Nanobody variants against a Gemmiger transposase

A tyrosine on a strand of the target, a transposase from Gemmiger, marks the site examined here, offering both its ring and its backbone to a partner. Nearby lie helices, a strand bearing an arginine, and a proline-rich loop. The binder is a 117-residue nanobody. All structures and outcomes come from a predictive model rather than experiment, and real binding may differ.

Target sequence, possibly a single domain: MKQHDYSEPGAYFITVCTKNKAHILSRIAVDLPSSVGRDALIPPRVQLLPAGKIVDDLIRRTETVYDNVTVDAYVIMPNHLHILFHIHAPGNGGGMGASRPTIHQMVRAIKTGTTRHLGHSIFQTSYYDHVIREPRDYDEIFQYIQNNPAKWPHDQFYTSDGEEHP

Starting nanobody: QVQLQESGGGLVQAGGSLRLSCAASGSGASLLLVGWYRQAPGKQRELVAVIYGEETKYADSVKGRFTISRDNAKNTVYLQMDSLRPEDTAVYYCNAITSKNVGTNYWGQGTQVTVSS

Folding the sequences together gives this model.
């Protein structure tokens, strides 16, 4: 049985969680002052906290560091983040001297960069990864990421304890 | 990143019409949800209309008079404002959420609409 090569072209779903599920990355804001009643049409906002802003910058930097990688979607939740990475096959006129990173290398760069900016680590040592092999799987994961803020109270990572520490 | 530019505001008499445009430029990320907001002097900014996919929603104060629509080929969202009233006087802003960085909003700089009696 062969191990997957995490530098292989394809789409990858990544989840990274904070230590103790601490709500330090963002908070989910359900309201603007409004003359229109809230309903399911208007998704909640993700308001980044200082650590979340650092993480946001590092996620976006991935696309500038590696010319064969895109970040198709991501969400920074209070105590975890989801990233949909896409490693593209080399094309004509591909990157000049660009390296082919593994998913592990990219996740490590985000964690290490965050630690350097904050002066201490905030993420669990492990992370979840899922290799996306079919278009239907991609669509389901993409929709999961899009809907994550709206479904926060029912999310598997949801804890009420972290919400008590603004 | 995405930049939003509003246009189409101006001075109009009560009962008149205006069409606002919100054109998106920059990143190739698709606009997921676009809303029109307005802020009258001394008041809080309020949601007027929103479009998300093919679904639309309106504030009660504008139902039947305002229509939001989009042209994905031009990456532009419109607000058709008919039967305008003096209380519709405000700066109108568009706001967009893209599919890439979920939950992050982009705002335009606004366009003035003034409805005289």

Residues are numbered sequentially along each chain, not by an antibody scheme. In the starting model, the binder's CDR3 forms backbone hydrogen bonds with target Y74 and V46, while CDR1, CDR2 and the framework meet the target loop around V36 and L41. Each mutant is built on, and compared with, the best design so far, called the incumbent.

(1) L33F/I97L changes a CDR1 leucine that rests on target I42 and P43, and a CDR3 isoleucine with no steady target contact. The mutant outperforms the starting design in silico by a wide margin and becomes the incumbent. F33 keeps both contacts, L97 reaches target P43 and R45, and binder N95 gains a hydrogen bond to R45. Fuller nonpolar coverage of P43 is a likely reason, although this mutant cannot separate the two changes.

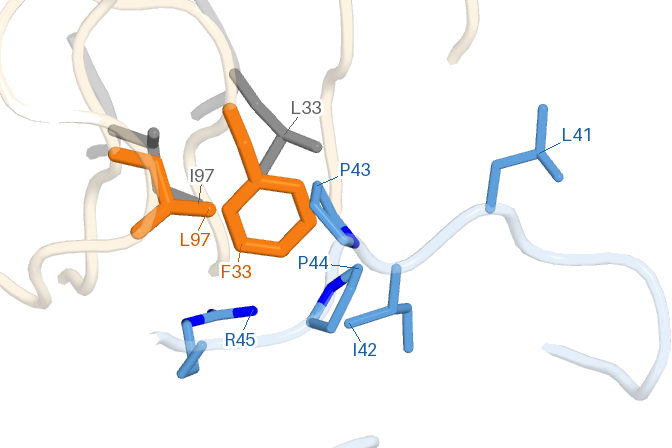
L33F/I97L beside target I42, P43 and R45, with old side chains in gray, new ones in orange and target residues in blue. Here and below, any dashes link polar atoms that lie close in one sampled model; some don't hold up in repeat predictions, and the text doesn't count them.

(2) N101W replaces a CDR3 asparagine that lies against target Y74. The change is predicted to be severely damaging and is discarded. The model yields no reliable arrangement of the complex, so new contacts cannot be assigned. The indole may be too large for the space beside the tyrosine.

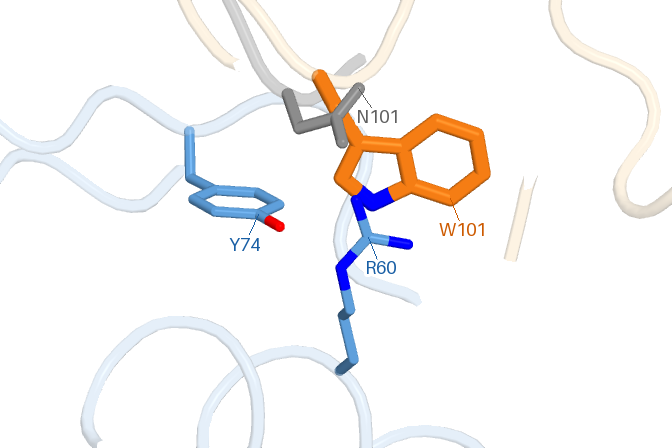
N101W with target R60 and Y74.

(3) K57N/N105Q alters a CDR2 lysine that forms a salt bridge with target D39, and a CDR3 asparagine that touches and hydrogen-bonds to target R45. The pair is predicted to be advantageous and is carried forward. N57 gives up the salt bridge and settles against target V36 and A40, binder V50 also meets V36, and Q105 retains the R45 interactions. A closer fit to the loop may outweigh an exposed ion pair, but either change could be responsible.

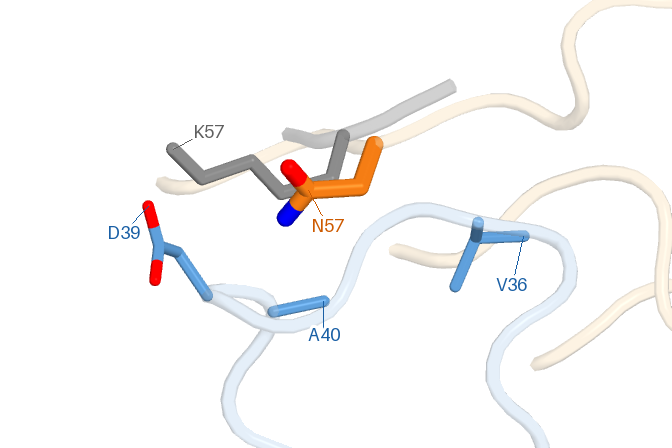
K57N with target V36, D39 and A40.

(4) S99W changes a CDR3 serine whose contact is a backbone hydrogen bond to target Q146. This mutant underperforms in silico, and S99 stays. W99 preserves the bond and adds contacts with target F142 and Q146, while binder N57 loses touch with target V36. Accommodating the ring against the helix may disturb the fit elsewhere.

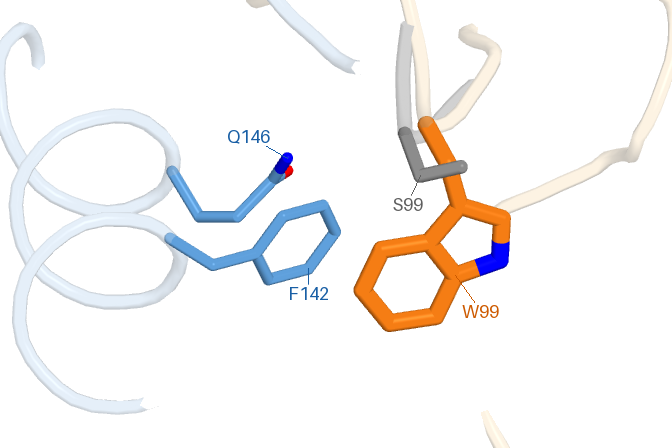
S99W with target F142 and Q146.

(5) L97I restores the original residue in place of the leucine lying on target P43 and R45. The predicted damage is large, so L97 is retained. I97 touches R45 but not P43, and new contacts elsewhere, including a hydrogen bond from binder Y37 to target R45, do not compensate. Isoleucine branches closer to the backbone than leucine and apparently cannot cover the proline as well. This single reversal suggests that I97L contributes substantially to the gain in mutant 1.

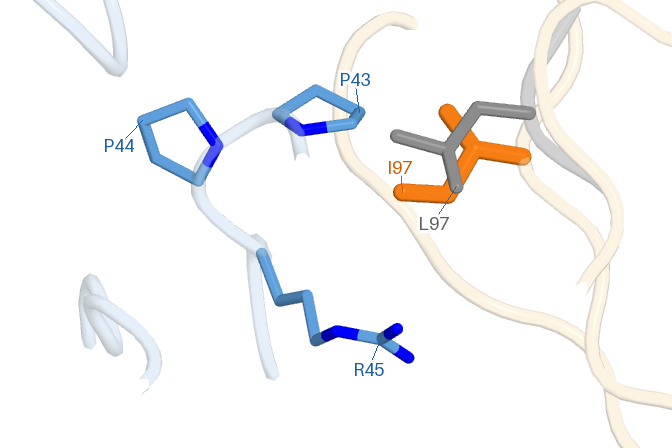
L97I with target P43, P44 and R45.

(6) V102P replaces a CDR3 valine that pairs its backbone with target Y74 and nestles among target Y74, V75, I145, Q146 and P149. The mutant falls far below the incumbent in silico and is dropped. Its placement on the target is uncertain. Proline lacks an amide hydrogen and restricts the backbone, which probably disrupts the strand-like pairing.

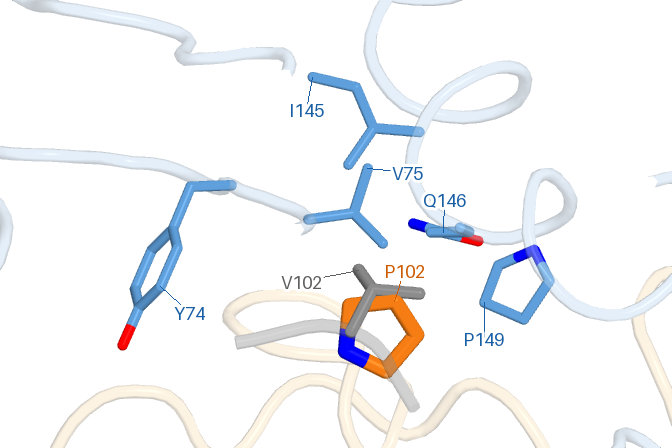
V102P with target Y74, V75, I145, Q146 and P149.

(7) F33E/N57W changes the phenylalanine on target I42 and P43 and the asparagine on target V36 and A40. Together they are predicted to be highly damaging, and neither is kept. The binder shifts: E33 forms a salt bridge with target R45, W57 meets target S35, and binder L47 and V50 leave target V36. New ties to target R38 and R60 do not make up the loss. A charge on a nonpolar patch and extra bulk against the loop are both plausible causes.

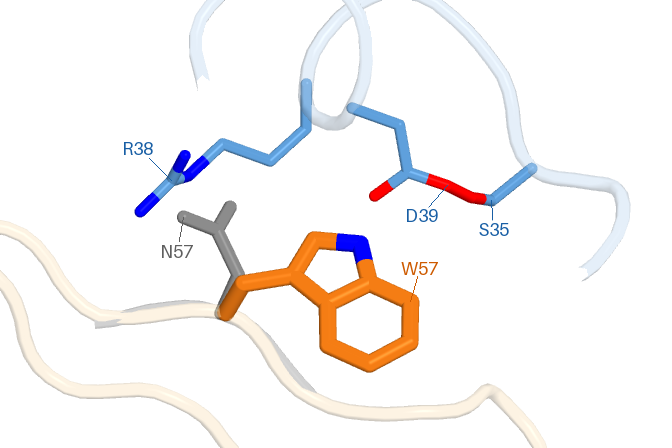
N57W with target S35, R38 and D39, the earlier binder superimposed on the mutant's pose.

(8) N57R/N95Q again varies the asparagine on target V36 and A40, along with a CDR3 asparagine hydrogen-bonded to target R45. The combination underperforms in silico and is set aside. R57 forms a salt bridge with target D39 and touches target L41, and Q95 keeps the hydrogen bond. Binder V50 and E55 now meet L41, but V50 loses target V36, and binder Y52 and L97 lose target P43. These nonpolar losses may matter more than the recovered ion pair, though neither change is tested alone.

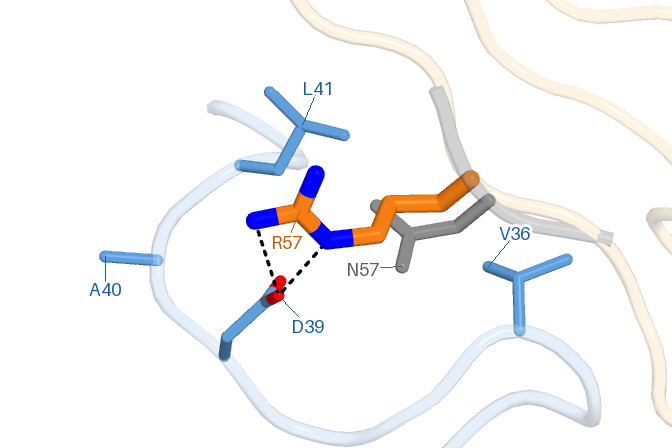
N57R with target V36, D39, A40 and L41.

(9) K100R exchanges a CDR3 lysine that forms a salt bridge with target E63, touches target V71 and pairs its backbone with target Y74. The change is predicted to be tolerated, with no clear gain, so K100 remains. R100 preserves the salt bridge and the pairing, hydrogen-bonds to the V71 backbone and leans on Y74. Either long, positive side chain appears to suit this position.

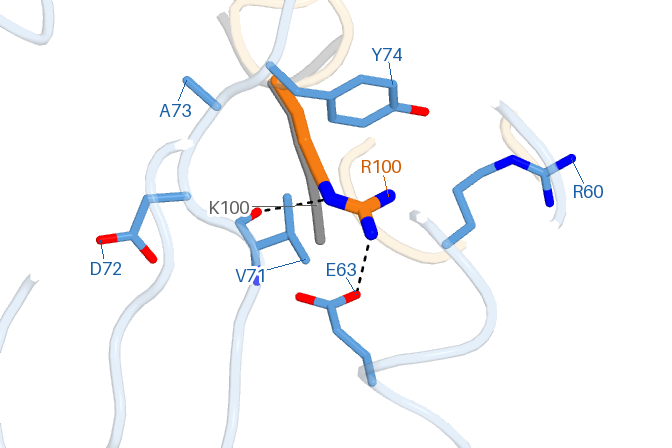
K100R with target E63, V71 and Y74.

(10) V102W/T104F enlarges the valine that sits among target Y74, V75, I145, Q146 and P149, and a CDR3 threonine with no steady contact. In silico the mutant underperforms badly, leaving the incumbent in place. No dependable binding geometry emerges. Tryptophan probably overfills the space around position 102, but a contribution from F104 cannot be excluded.

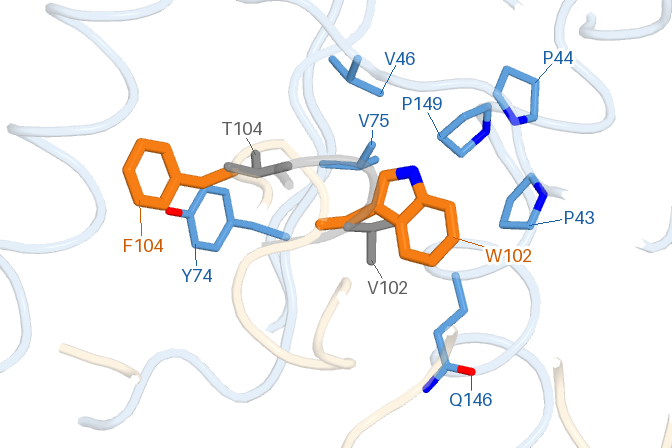
V102W/T104F with target V46, Y74, V75, Q146 and P149.

(11) L32Y/L97M changes a CDR1 leucine that only grazes target Q146, and the leucine on target P43 and R45. The pair is predicted to be damaging and is not adopted. Y32 reaches P43, and M97 keeps both of the leucine's partners, so the contacts do not explain the decline. Methionine's greater flexibility or crowding by the tyrosine could contribute.

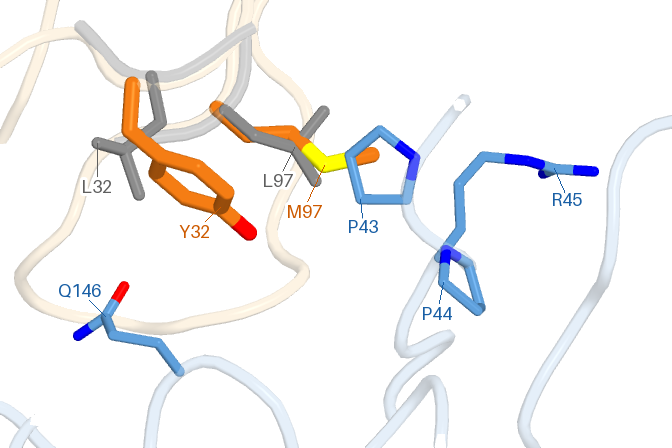
L32Y/L97M with target P43, R45 and Q146.

(12) N101G removes the side chain lying against target Y74. The mutant underperforms sharply in silico, and N101 is kept. The model cannot place this binder with confidence. Glycine both forfeits the side-chain contact and loosens the backbone, which may unsettle the neighboring residues that pair with Y74.

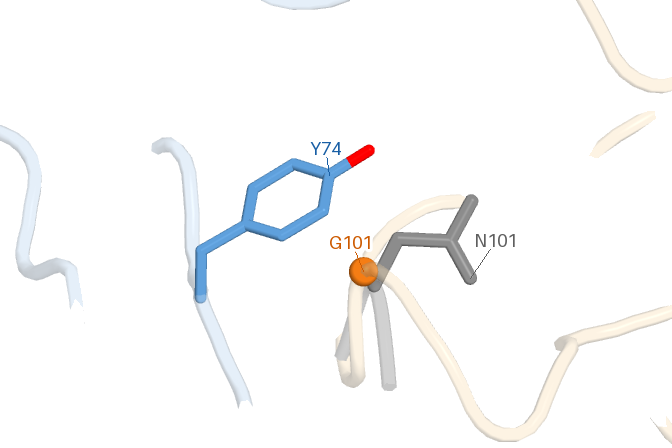
N101G with target Y74.

(13) L32I/N101L varies the leucine at the fringe of target Q146 and the asparagine on target Y74. These changes are predicted to be tolerated, roughly matching the incumbent without replacing it. I32 remains peripheral, L101 contacts target Y74 and I76, and binder K100 also meets Y74. Taken with the tryptophan and glycine results, this suggests that a medium-sized side chain matters more than polarity at position 101.

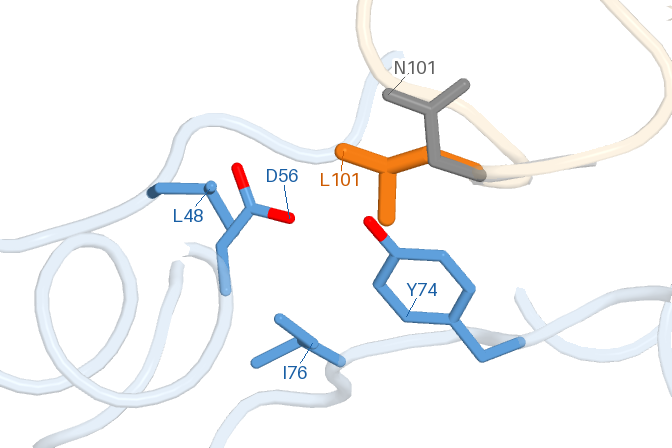
N101L with target L48, D56, Y74 and I76.

(14) T104V replaces the threonine that has no steady target contact. The mutant outperforms the incumbent in silico and succeeds it. V104 lies against target V46 and L48, binder K100 gains contact with target Y74, and binder N101 hydrogen-bonds to target D56 and Y74. Exchanging a hydroxyl for a methyl preserves the shape while suiting two nonpolar neighbors, which probably seats CDR3 more evenly.

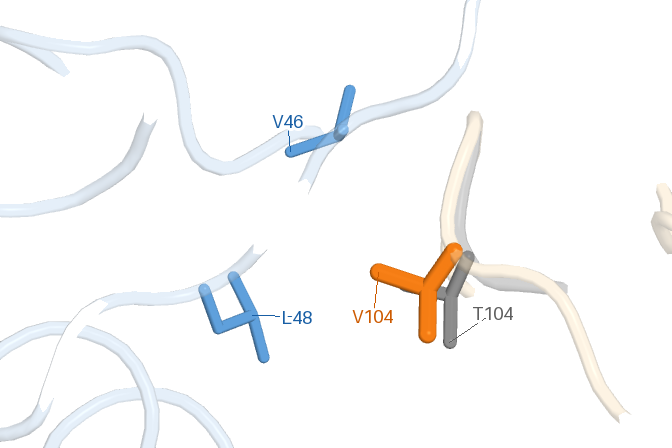
T104V with target V46 and L48.

(15) Y52F removes the hydroxyl from a CDR2 tyrosine resting on target L41 and P43. The predicted effect is neutral, and Y52 is retained. F52 makes the same contacts, suggesting that the ring does the work and the hydroxyl adds little.

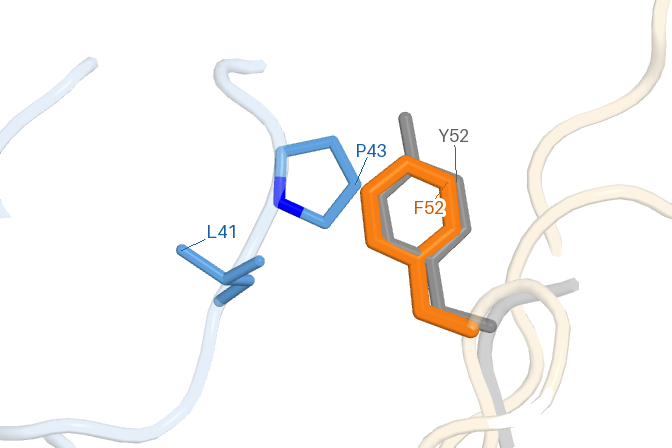
Y52F with target L41 and P43.

The best design overall is mutant 14, which carries L33F/K57N/I97L/T104V/N105Q. It far outperforms the starting nanobody in silico, and its interface is modelled with confidence.

Final nanobody: QVQLQESGGGLVQAGGSLRLSCAASGSGASLLFVGWYRQAPGKQRELVAVIYGEETNYADSVKGRFTISRDNAKNTVYLQMDSLRPEDTAVYYCNALTSKNVGVQYWGQGTQVTVSS

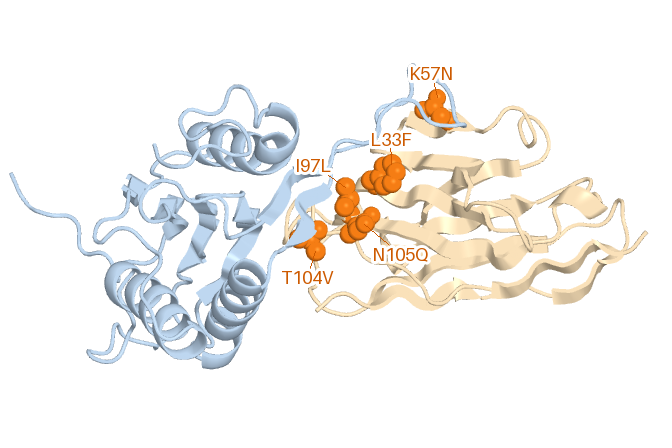
The final complex, with the target in pale blue, the binder in pale orange and the side chains that differ from the start as orange spheres.

The predictions favor a binder whose CDR3 pairs its backbone with target Y74 and V46 and carries closely fitting side chains. That means lysine or arginine at 100 for target E63, a medium-sized residue at 101 beside target Y74, valine at 102 among target V75, I145 and P149, and valine at 104 for target V46 and L48. On the target loop, they favor leucine at 97 over P43, supported by aromatic rings at binder 33 and 52. The best design also has a compact residue at 57, and amides at 95 and 105 that hydrogen-bond to target R45.

The predictions disfavor isoleucine at 97, tryptophan at 99 or 101, glycine at 101 and proline at 102. Glutamate at 33, large residues at 57 and aromatics at 102 and 104 are also suspect, though tested only in pairs. In these models, new salt bridges to the target do not repay the loss of nonpolar contact with its V36 and P43.